Sequence changes in a helical minibinder against a DUF4911 protein

The starting design was a 64-residue minibinder made of two helices joined by a loop. In the model, both helices lay against a largely helical face of the target, a DUF4911 domain-containing protein from Bdellovibrionota. Every structure and binding effect described here was inferred by computation, and none was observed in an experiment.

Target sequence, possibly one domain of the protein: MANPSKSTPMNIPNDPTQSILKWIRLRSEDSAFVYTVLEASEGVCAYSTLEHRPGDRHRDIELIVPIGFISEVDRILADLVTQLEGECYVLPESPESKQNS

Starting design: SLTEAYKEMIQTLKAKYDEFKKENGLEFSDETQRLFLEAIRPEKKAMVAKLRGEIIKFVEENNQ

This is the structural model for those sequences.
Amino acid sequence: MANPSKSTPMNIPNDPTQSILKWIRLRSEDSAFVYTVLEASEGVCAYSTLEHRPGDRHRDIELIVPIGFISEVDRILADLVTQLEGECYVLPESPESKQNS
Amino acid sequence: SLTEAYKEMIQTLKAKYDEFKKENGLEFSDETQRLFLEAIRPEKKAMVAKLRGEIIKFVEENNQ
């Protein structure tokens, strides 16, 4: 019989140790430039590329931003958007919405 | 500041990216990007290392 006393992580909305998620979209043609910037950001935030269908002309990147770095990451992203003249932009929500929503 | 260091890096990388495409007669393409990454590999490592130093300073200053 499974023991229910196993610890279950609590989902507390404002956990002070948690990170937040941010998403950006960029043209696939600009990915080397953007990845280079994000690679340098390894100590500030983590990132991962999201899945794309073959033939998509864009790339979506998920950023995992520690609470203490939110302002810095926002400025970094604003600079990226500026340099790519809107060809890179911040998404308001995850682009990987579940199909069974 | 860390934000200014990133701004300078982003501007430098963008200038190198644009210059590379002009010098090679290339347009925006996946091949152009691969060639760019290969061409700037040592500079990229140096920029990353320098910026990591600034990140460490920022973290240490905010752990007061």

The binder's first helix laid Met9, Ile10 and Leu13 across a mostly nonpolar patch formed by the target's Phe33, Thr36, Val37 and Leu80, with Tyr6 nearby against target Ala40 and Ile76. From the second helix, Val48 and Leu51 covered target Ala40. Around this greasy middle, the binder's Gln33 hydrogen-bonded to the target backbone, and its Lys44 and Arg52 formed salt bridges with target Glu39 and Glu42, respectively. Each step tested a mutation on the best design so far, called the reference.

The first step changed the binder's Arg52 to Tyr and was predicted to be neutral. In the second helix, the arginine had paired with target Glu42, whereas the uncharged tyrosine rested against target Gly43. Elsewhere, the binder's Leu13 reached target Val37, while its Leu37 left target Ala32 and its Gln33 lost a hydrogen bond to the backbone of target Ser28. The salt bridge appeared to be replaceable, and the starting design remained the reference.

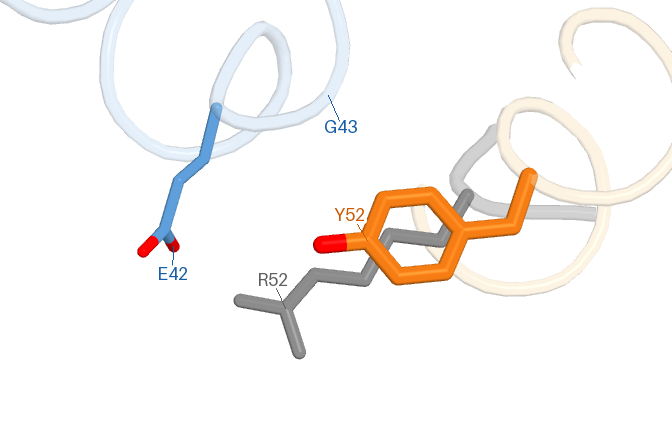
Arg52 to Tyr near target Glu42 and Gly43, with the old side chain in gray, the new one in orange and the target's residues in blue. Throughout, dashed lines are the polar contacts of just the one model drawn; the text counts only contacts that most of the models share.

Phe28 to Asp, in the binder's loop, was predicted to be beneficial. The phenylalanine had leaned on target Glu29, and the aspartate did too, placing two negative charges close together. That would normally be unfavorable, so the local contact does not explain the gain. The whole binder shifted, however. Its Thr3 left target Arg75 and gained a hydrogen bond to Asp79, while its Tyr6 moved off target Ser41 and Val44 and onto Val37 and Asp79. The benefit may have come from this new seating, and the Asp28 design became the reference.

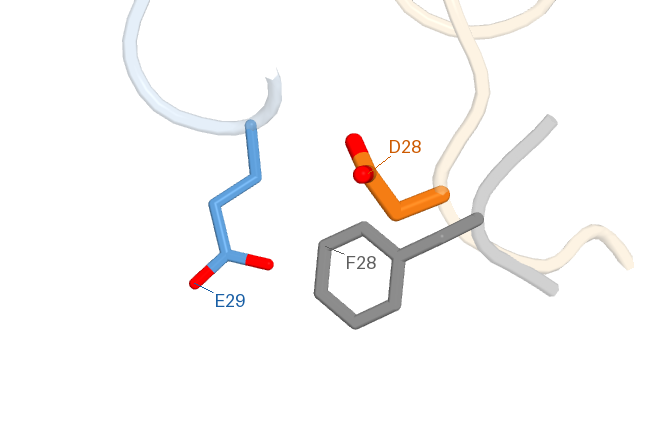
Phe28 to Asp beside target Glu29, with the old binder laid onto the new pose.

Replacing Asn62 with Ser, near the end of the binder's second helix, had a neutral predicted effect. The asparagine had only grazed target Glu72 in this comparison. The smaller serine settled against that residue, and the binder's Val59 picked up target Phe69. Either small polar side chain seemed acceptable at this edge of the interface, and the reference kept its asparagine.

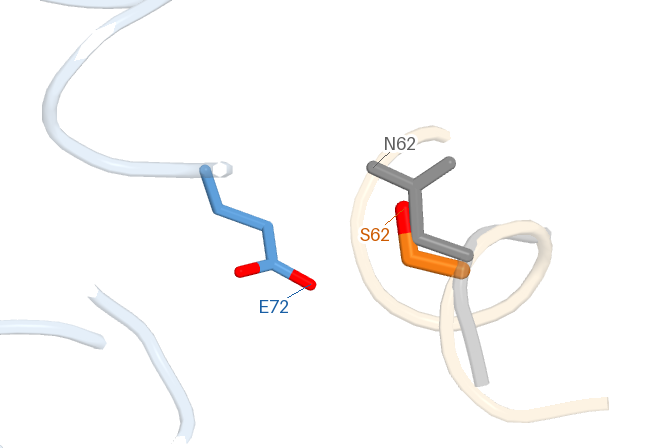
Asn62 to Ser next to target Glu72.

One helical turn earlier, Phe58 to Leu was also predicted to be neutral. Like the phenylalanine, the leucine lay against target Glu72 and Arg75, whose side chains offer nonpolar carbon behind their charged tips. The binder's Val59 traded target Glu72 for Phe69, and its Ile10 lost touch with target Val37. A medium-sized hydrophobic group apparently served as well as an aromatic ring, and the reference was unchanged.

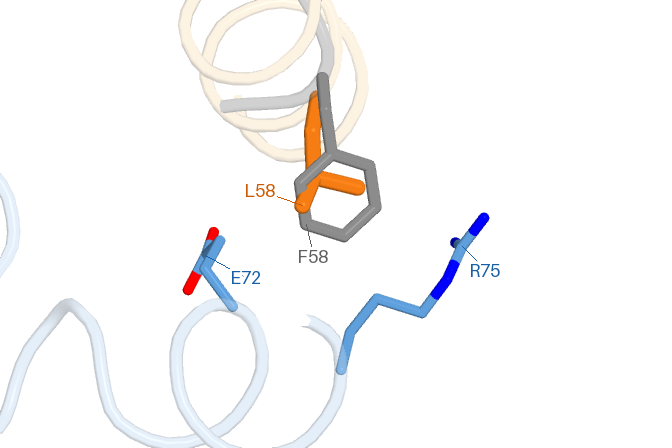
Phe58 to Leu against target Glu72 and Arg75.

At the start of the first helix, Thr3 to Ser was predicted to be strongly deleterious. Both side chains hydrogen-bonded to target Asp79, and the only other difference was an added contact between the binder's Val59 and target Phe69. The contacts do not account for such a large drop. Threonine's extra methyl group may help hold its hydroxyl in position, though that is conjecture. Thr3 stayed.

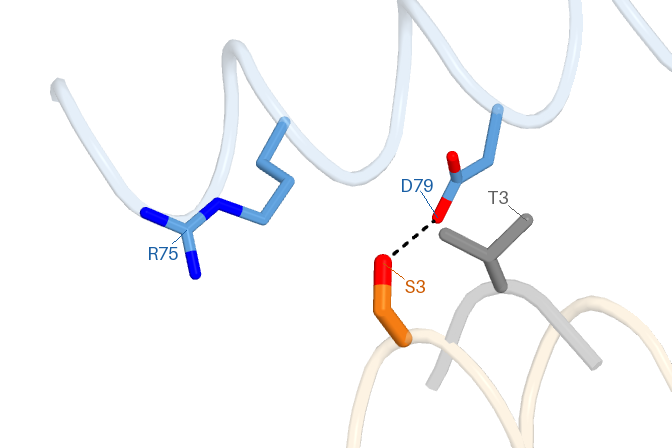
Thr3 to Ser near target Arg75 and Asp79.

Shortening the binder's Gln33 to Asn came out as highly deleterious in the prediction. From early in the second helix, the glutamine had hydrogen-bonded to the backbone of target Ser28 and Ala32 while lying against Glu29 and Ala32. The variant could not be placed reliably on the target, leaving no new contacts to interpret. Asparagine carries the same amide on a chain one carbon shorter, and because backbone atoms cannot easily move to meet it, lost reach is a plausible cause. The glutamine was retained.

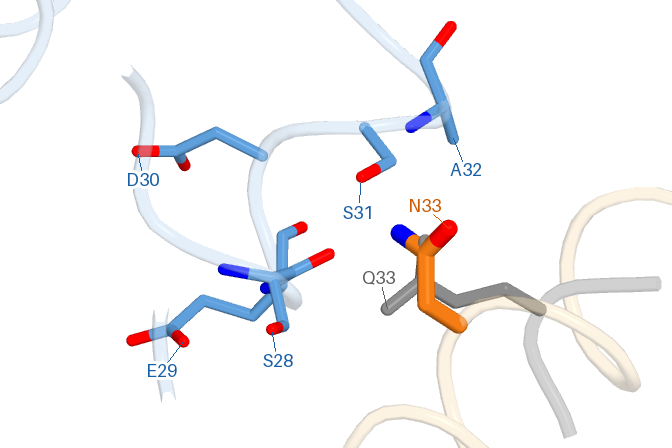
Gln33 to Asn beside the target stretch from Ser28 to Ala32.

The next step, Arg52 to His, was predicted to be neutral. In the current reference, the binder's arginine hydrogen-bonded to the backbone of target Glu39, touched Ala40 and formed its salt bridge with Glu42. Histidine kept only the Ala40 contact, while the binder's Val59 gained target Phe69. As with tyrosine, giving up the salt bridge carried no evident cost. The reference continued with arginine.

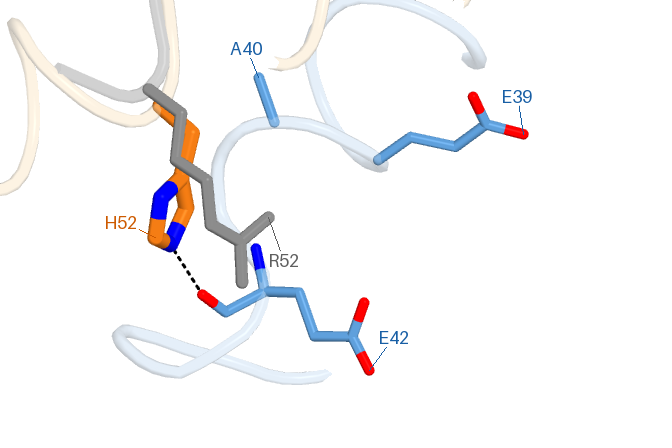
Arg52 to His near target Glu39, Ala40 and Glu42.

For Leu13 to Pro, the predicted effect was severely deleterious. The leucine, in the middle of the binder's first helix, had nestled against target Phe33 and Thr36, and the proline variant had no dependable bound arrangement. Proline lacks the backbone hydrogen that a helix needs for its internal bonding, so it probably distorted the helix as well as removing a useful nonpolar side chain. This step cannot separate those effects. Leu13 was kept.

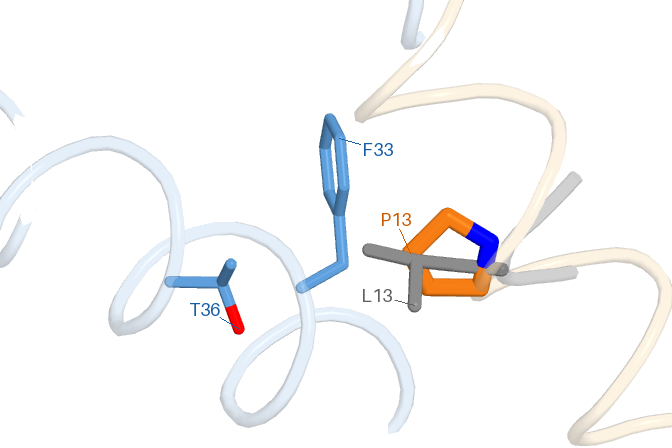
Leu13 to Pro by target Phe33 and Thr36.

Changing Val59 to Glu, late in the binder's second helix, was predicted to be deleterious. The valine had touched target Glu72, whereas the glutamate lay against Phe69. The binder's Ile55 also came away from target Ala40 and Ser41, and its Thr3 lost the hydrogen bond to target Asp79. A new negative charge near the target's Glu72 may have unsettled this end of the interface. The mutation was dropped.

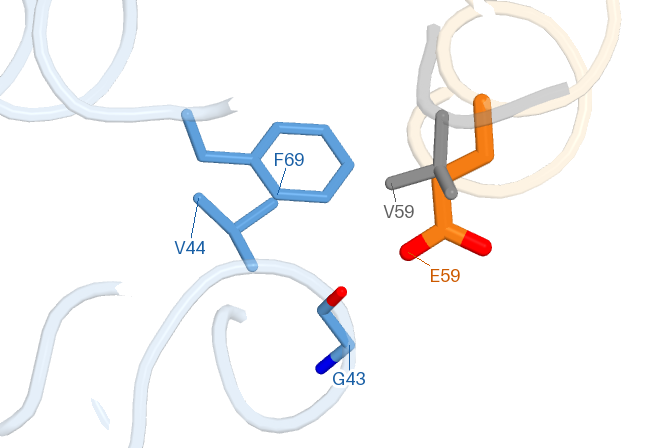
Val59 to Glu with target Gly43, Val44 and Phe69, the old binder laid onto the new pose.

Leu51 to Glu, in the same helix, drew a strongly deleterious prediction. The binder's leucine had covered target Val37 and Ala40, and with glutamate there the model found no convincing way to dock. Neither target side chain can pair with a carboxylate, so the likely problem was stripping water from a charge with nothing offered in return. The reference held on to Leu51.

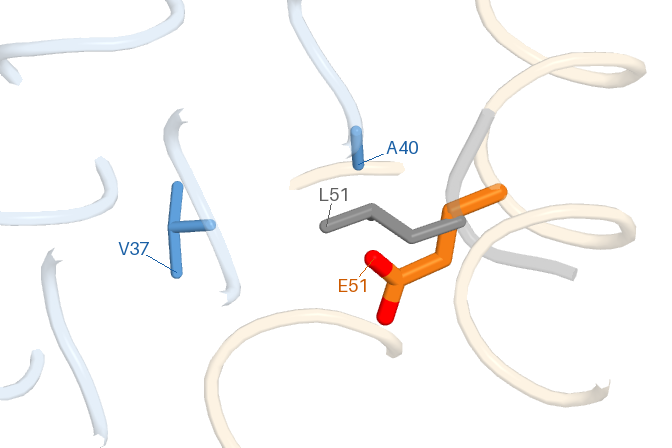
Leu51 to Glu near target Val37 and Ala40, with the variant laid onto the earlier design's pose.

Midway along the second helix, Lys44 to Ser was predicted to be very deleterious. The binder's lysine had done two jobs, resting against target Thr36 and forming a salt bridge with Glu39. Serine made only glancing contact with Thr36 and had no charge to offer. The loss of both reach and charge probably outweighed a new contact between the binder's Val59 and target Phe69. Lysine remained in place.

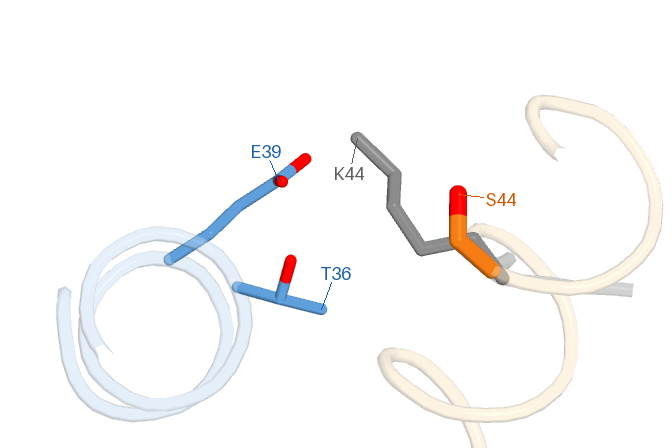
Lys44 to Ser facing target Thr36 and Glu39.

Lengthening the binder's Asp30 to Glu was predicted to be sharply deleterious. At the beginning of the second helix, the aspartate had formed a salt bridge with Arg59 on a target strand. The variant gave no trustworthy complex even though it preserved the charge. The extra carbon may have misplaced the carboxylate, or the helix may have missed aspartate's ability to stabilize its first turn. The reference kept Asp30.

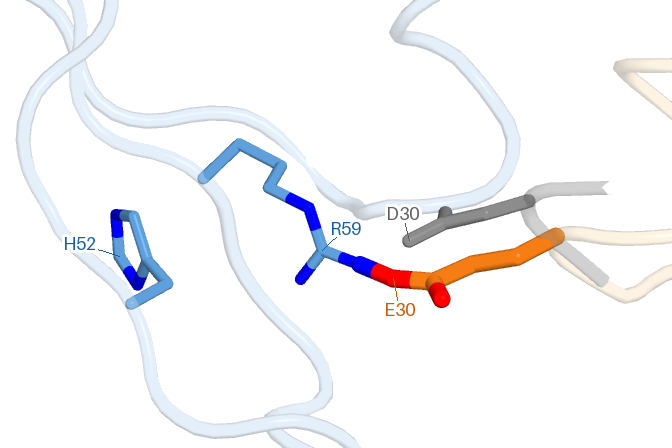
The binder's Asp30 to Glu near target His52 and Arg59.

With Arg52 to Leu, the prediction was heavily deleterious. The binder's arginine had engaged target Glu39, Ala40 and Glu42, but the leucine variant's position on the target was left uncertain. The missing salt bridge is not a sufficient explanation, since tyrosine and histidine had managed without it. Those residues share with arginine a flat group bearing polar atoms, which might suit this acidic rim better than a branched hydrocarbon does. Arg52 again stayed.

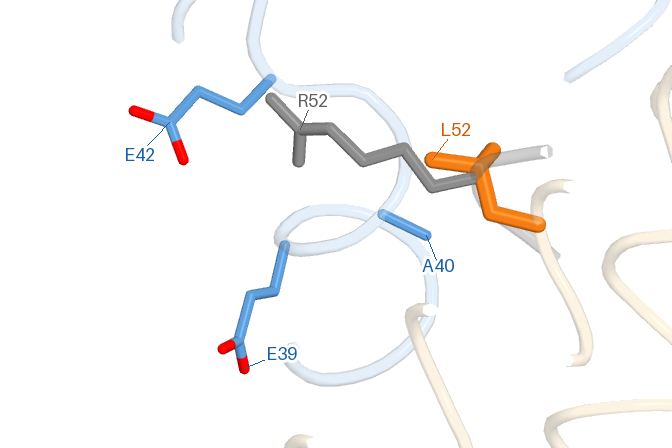
Arg52 to Leu by target Glu39, Ala40 and Glu42, with the variant laid onto the earlier design's pose.

Lys44 to Leu was likewise predicted to be strongly deleterious. In place of the lysine's contacts with target Thr36 and Glu39, there was no credible docked structure to examine. Leucine supplies more nonpolar bulk than serine, yet neither could stand in for the binder's lysine. Together, the two variants suggest that this position needs a long side chain delivering a positive charge to target Glu39. The reference did not change.

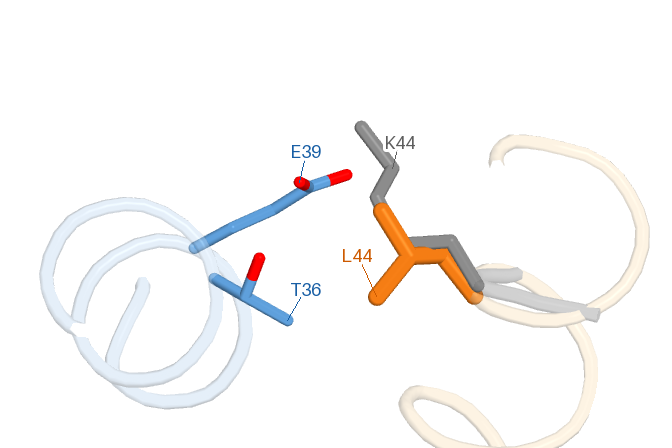
Lys44 to Leu near target Thr36 and Glu39.

In the first helix, Tyr6 to Ile was predicted to be strongly beneficial. The binder's tyrosine had spread across target Val37, Ile76, Asp79 and Leu80, while the isoleucine touched just Ile76 and Asp79. Its neighbors gained, however: the binder's Ile10 now met target Phe33 and Leu80, and its Thr3 nestled against target Asp79. The bulky ring may have been propping the helix away from the surface, with the compact isoleucine allowing a closer fit. This design, carrying Ile6 and Asp28, became the reference.

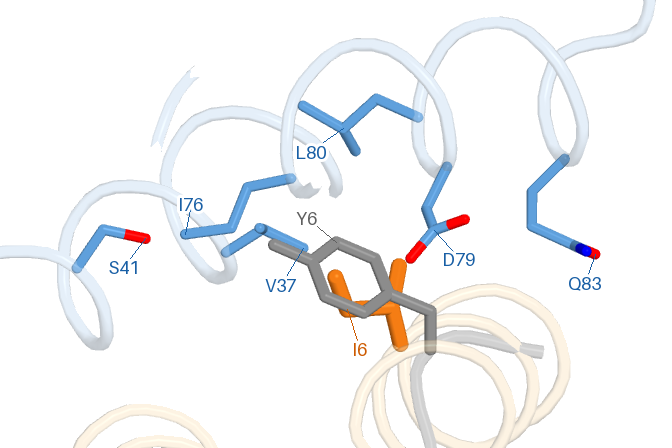
Tyr6 to Ile among target Val37, Ser41, Ile76, Asp79, Leu80 and Gln83.

Asn62 to Arg had a predicted effect that was neutral. In the new reference, the binder's asparagine touched and hydrogen-bonded to target Glu72. Arginine formed a salt bridge with that residue and a hydrogen bond to target Ser71. These attractive-looking contacts may have added little because water competes for them at the end of the helix, a reading that also fits the indifference to serine. The mutation was not carried forward.

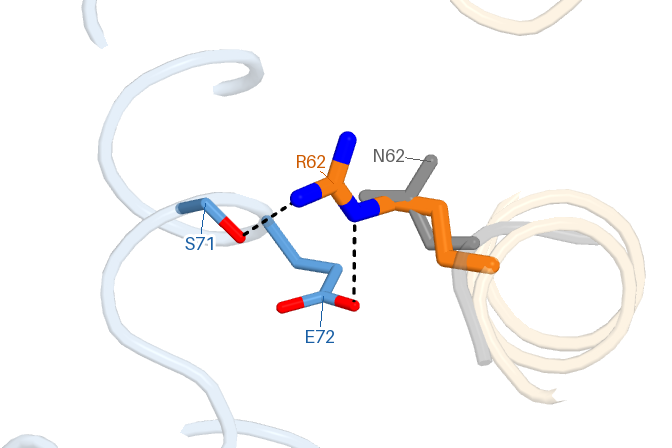
Asn62 to Arg beside target Ser71 and Glu72.

The best design overall therefore combined Phe28 to Asp with Tyr6 to Ile. It was predicted to be far better than the starting design, and its interface was modelled with confidence.

Final design: SLTEAIKEMIQTLKAKYDEFKKENGLEDSDETQRLFLEAIRPEKKAMVAKLRGEIIKFVEENNQ

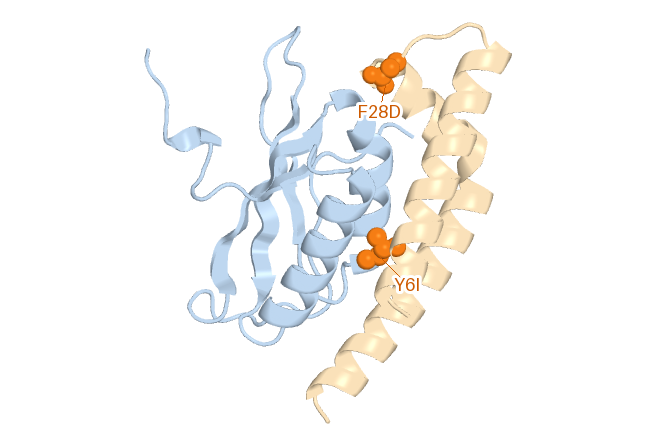
The whole final complex, with the target in pale blue, the binder in pale orange and the side chains that differ from the start as orange spheres.

For this target, the predictions favor a binder that fits closely over the nonpolar surface around target Phe33, Val37, Ala40, Ile76 and Leu80. In the final model, the binder's Ile6, Met9, Ile10, Leu13, Val48, Leu51 and Ile55 provided much of that cover, although only positions 6, 13 and 51 were tested. They point toward aliphatic side chains on intact helices, with isoleucine preferred to the larger tyrosine at position 6.

Around that core, the predictions favor polar side chains of particular length and shape: binder Gln33 to reach the target backbone, Lys44 for target Glu39, Asp30 for target Arg59 and Thr3 by target Asp79. Aspartate was preferred to phenylalanine at binder position 28, possibly through its effect on the pose. There was more freedom at binder position 52 (Arg, Tyr or His), position 58 (Phe or Leu) and position 62 (Asn, Ser or Arg). The predictions argue against proline at binder position 13, glutamate at 51 or 59, leucine at 44 or 52 and serine at 44, and against even conservative swaps such as Ser at 3, Glu at 30 and Asn at 33.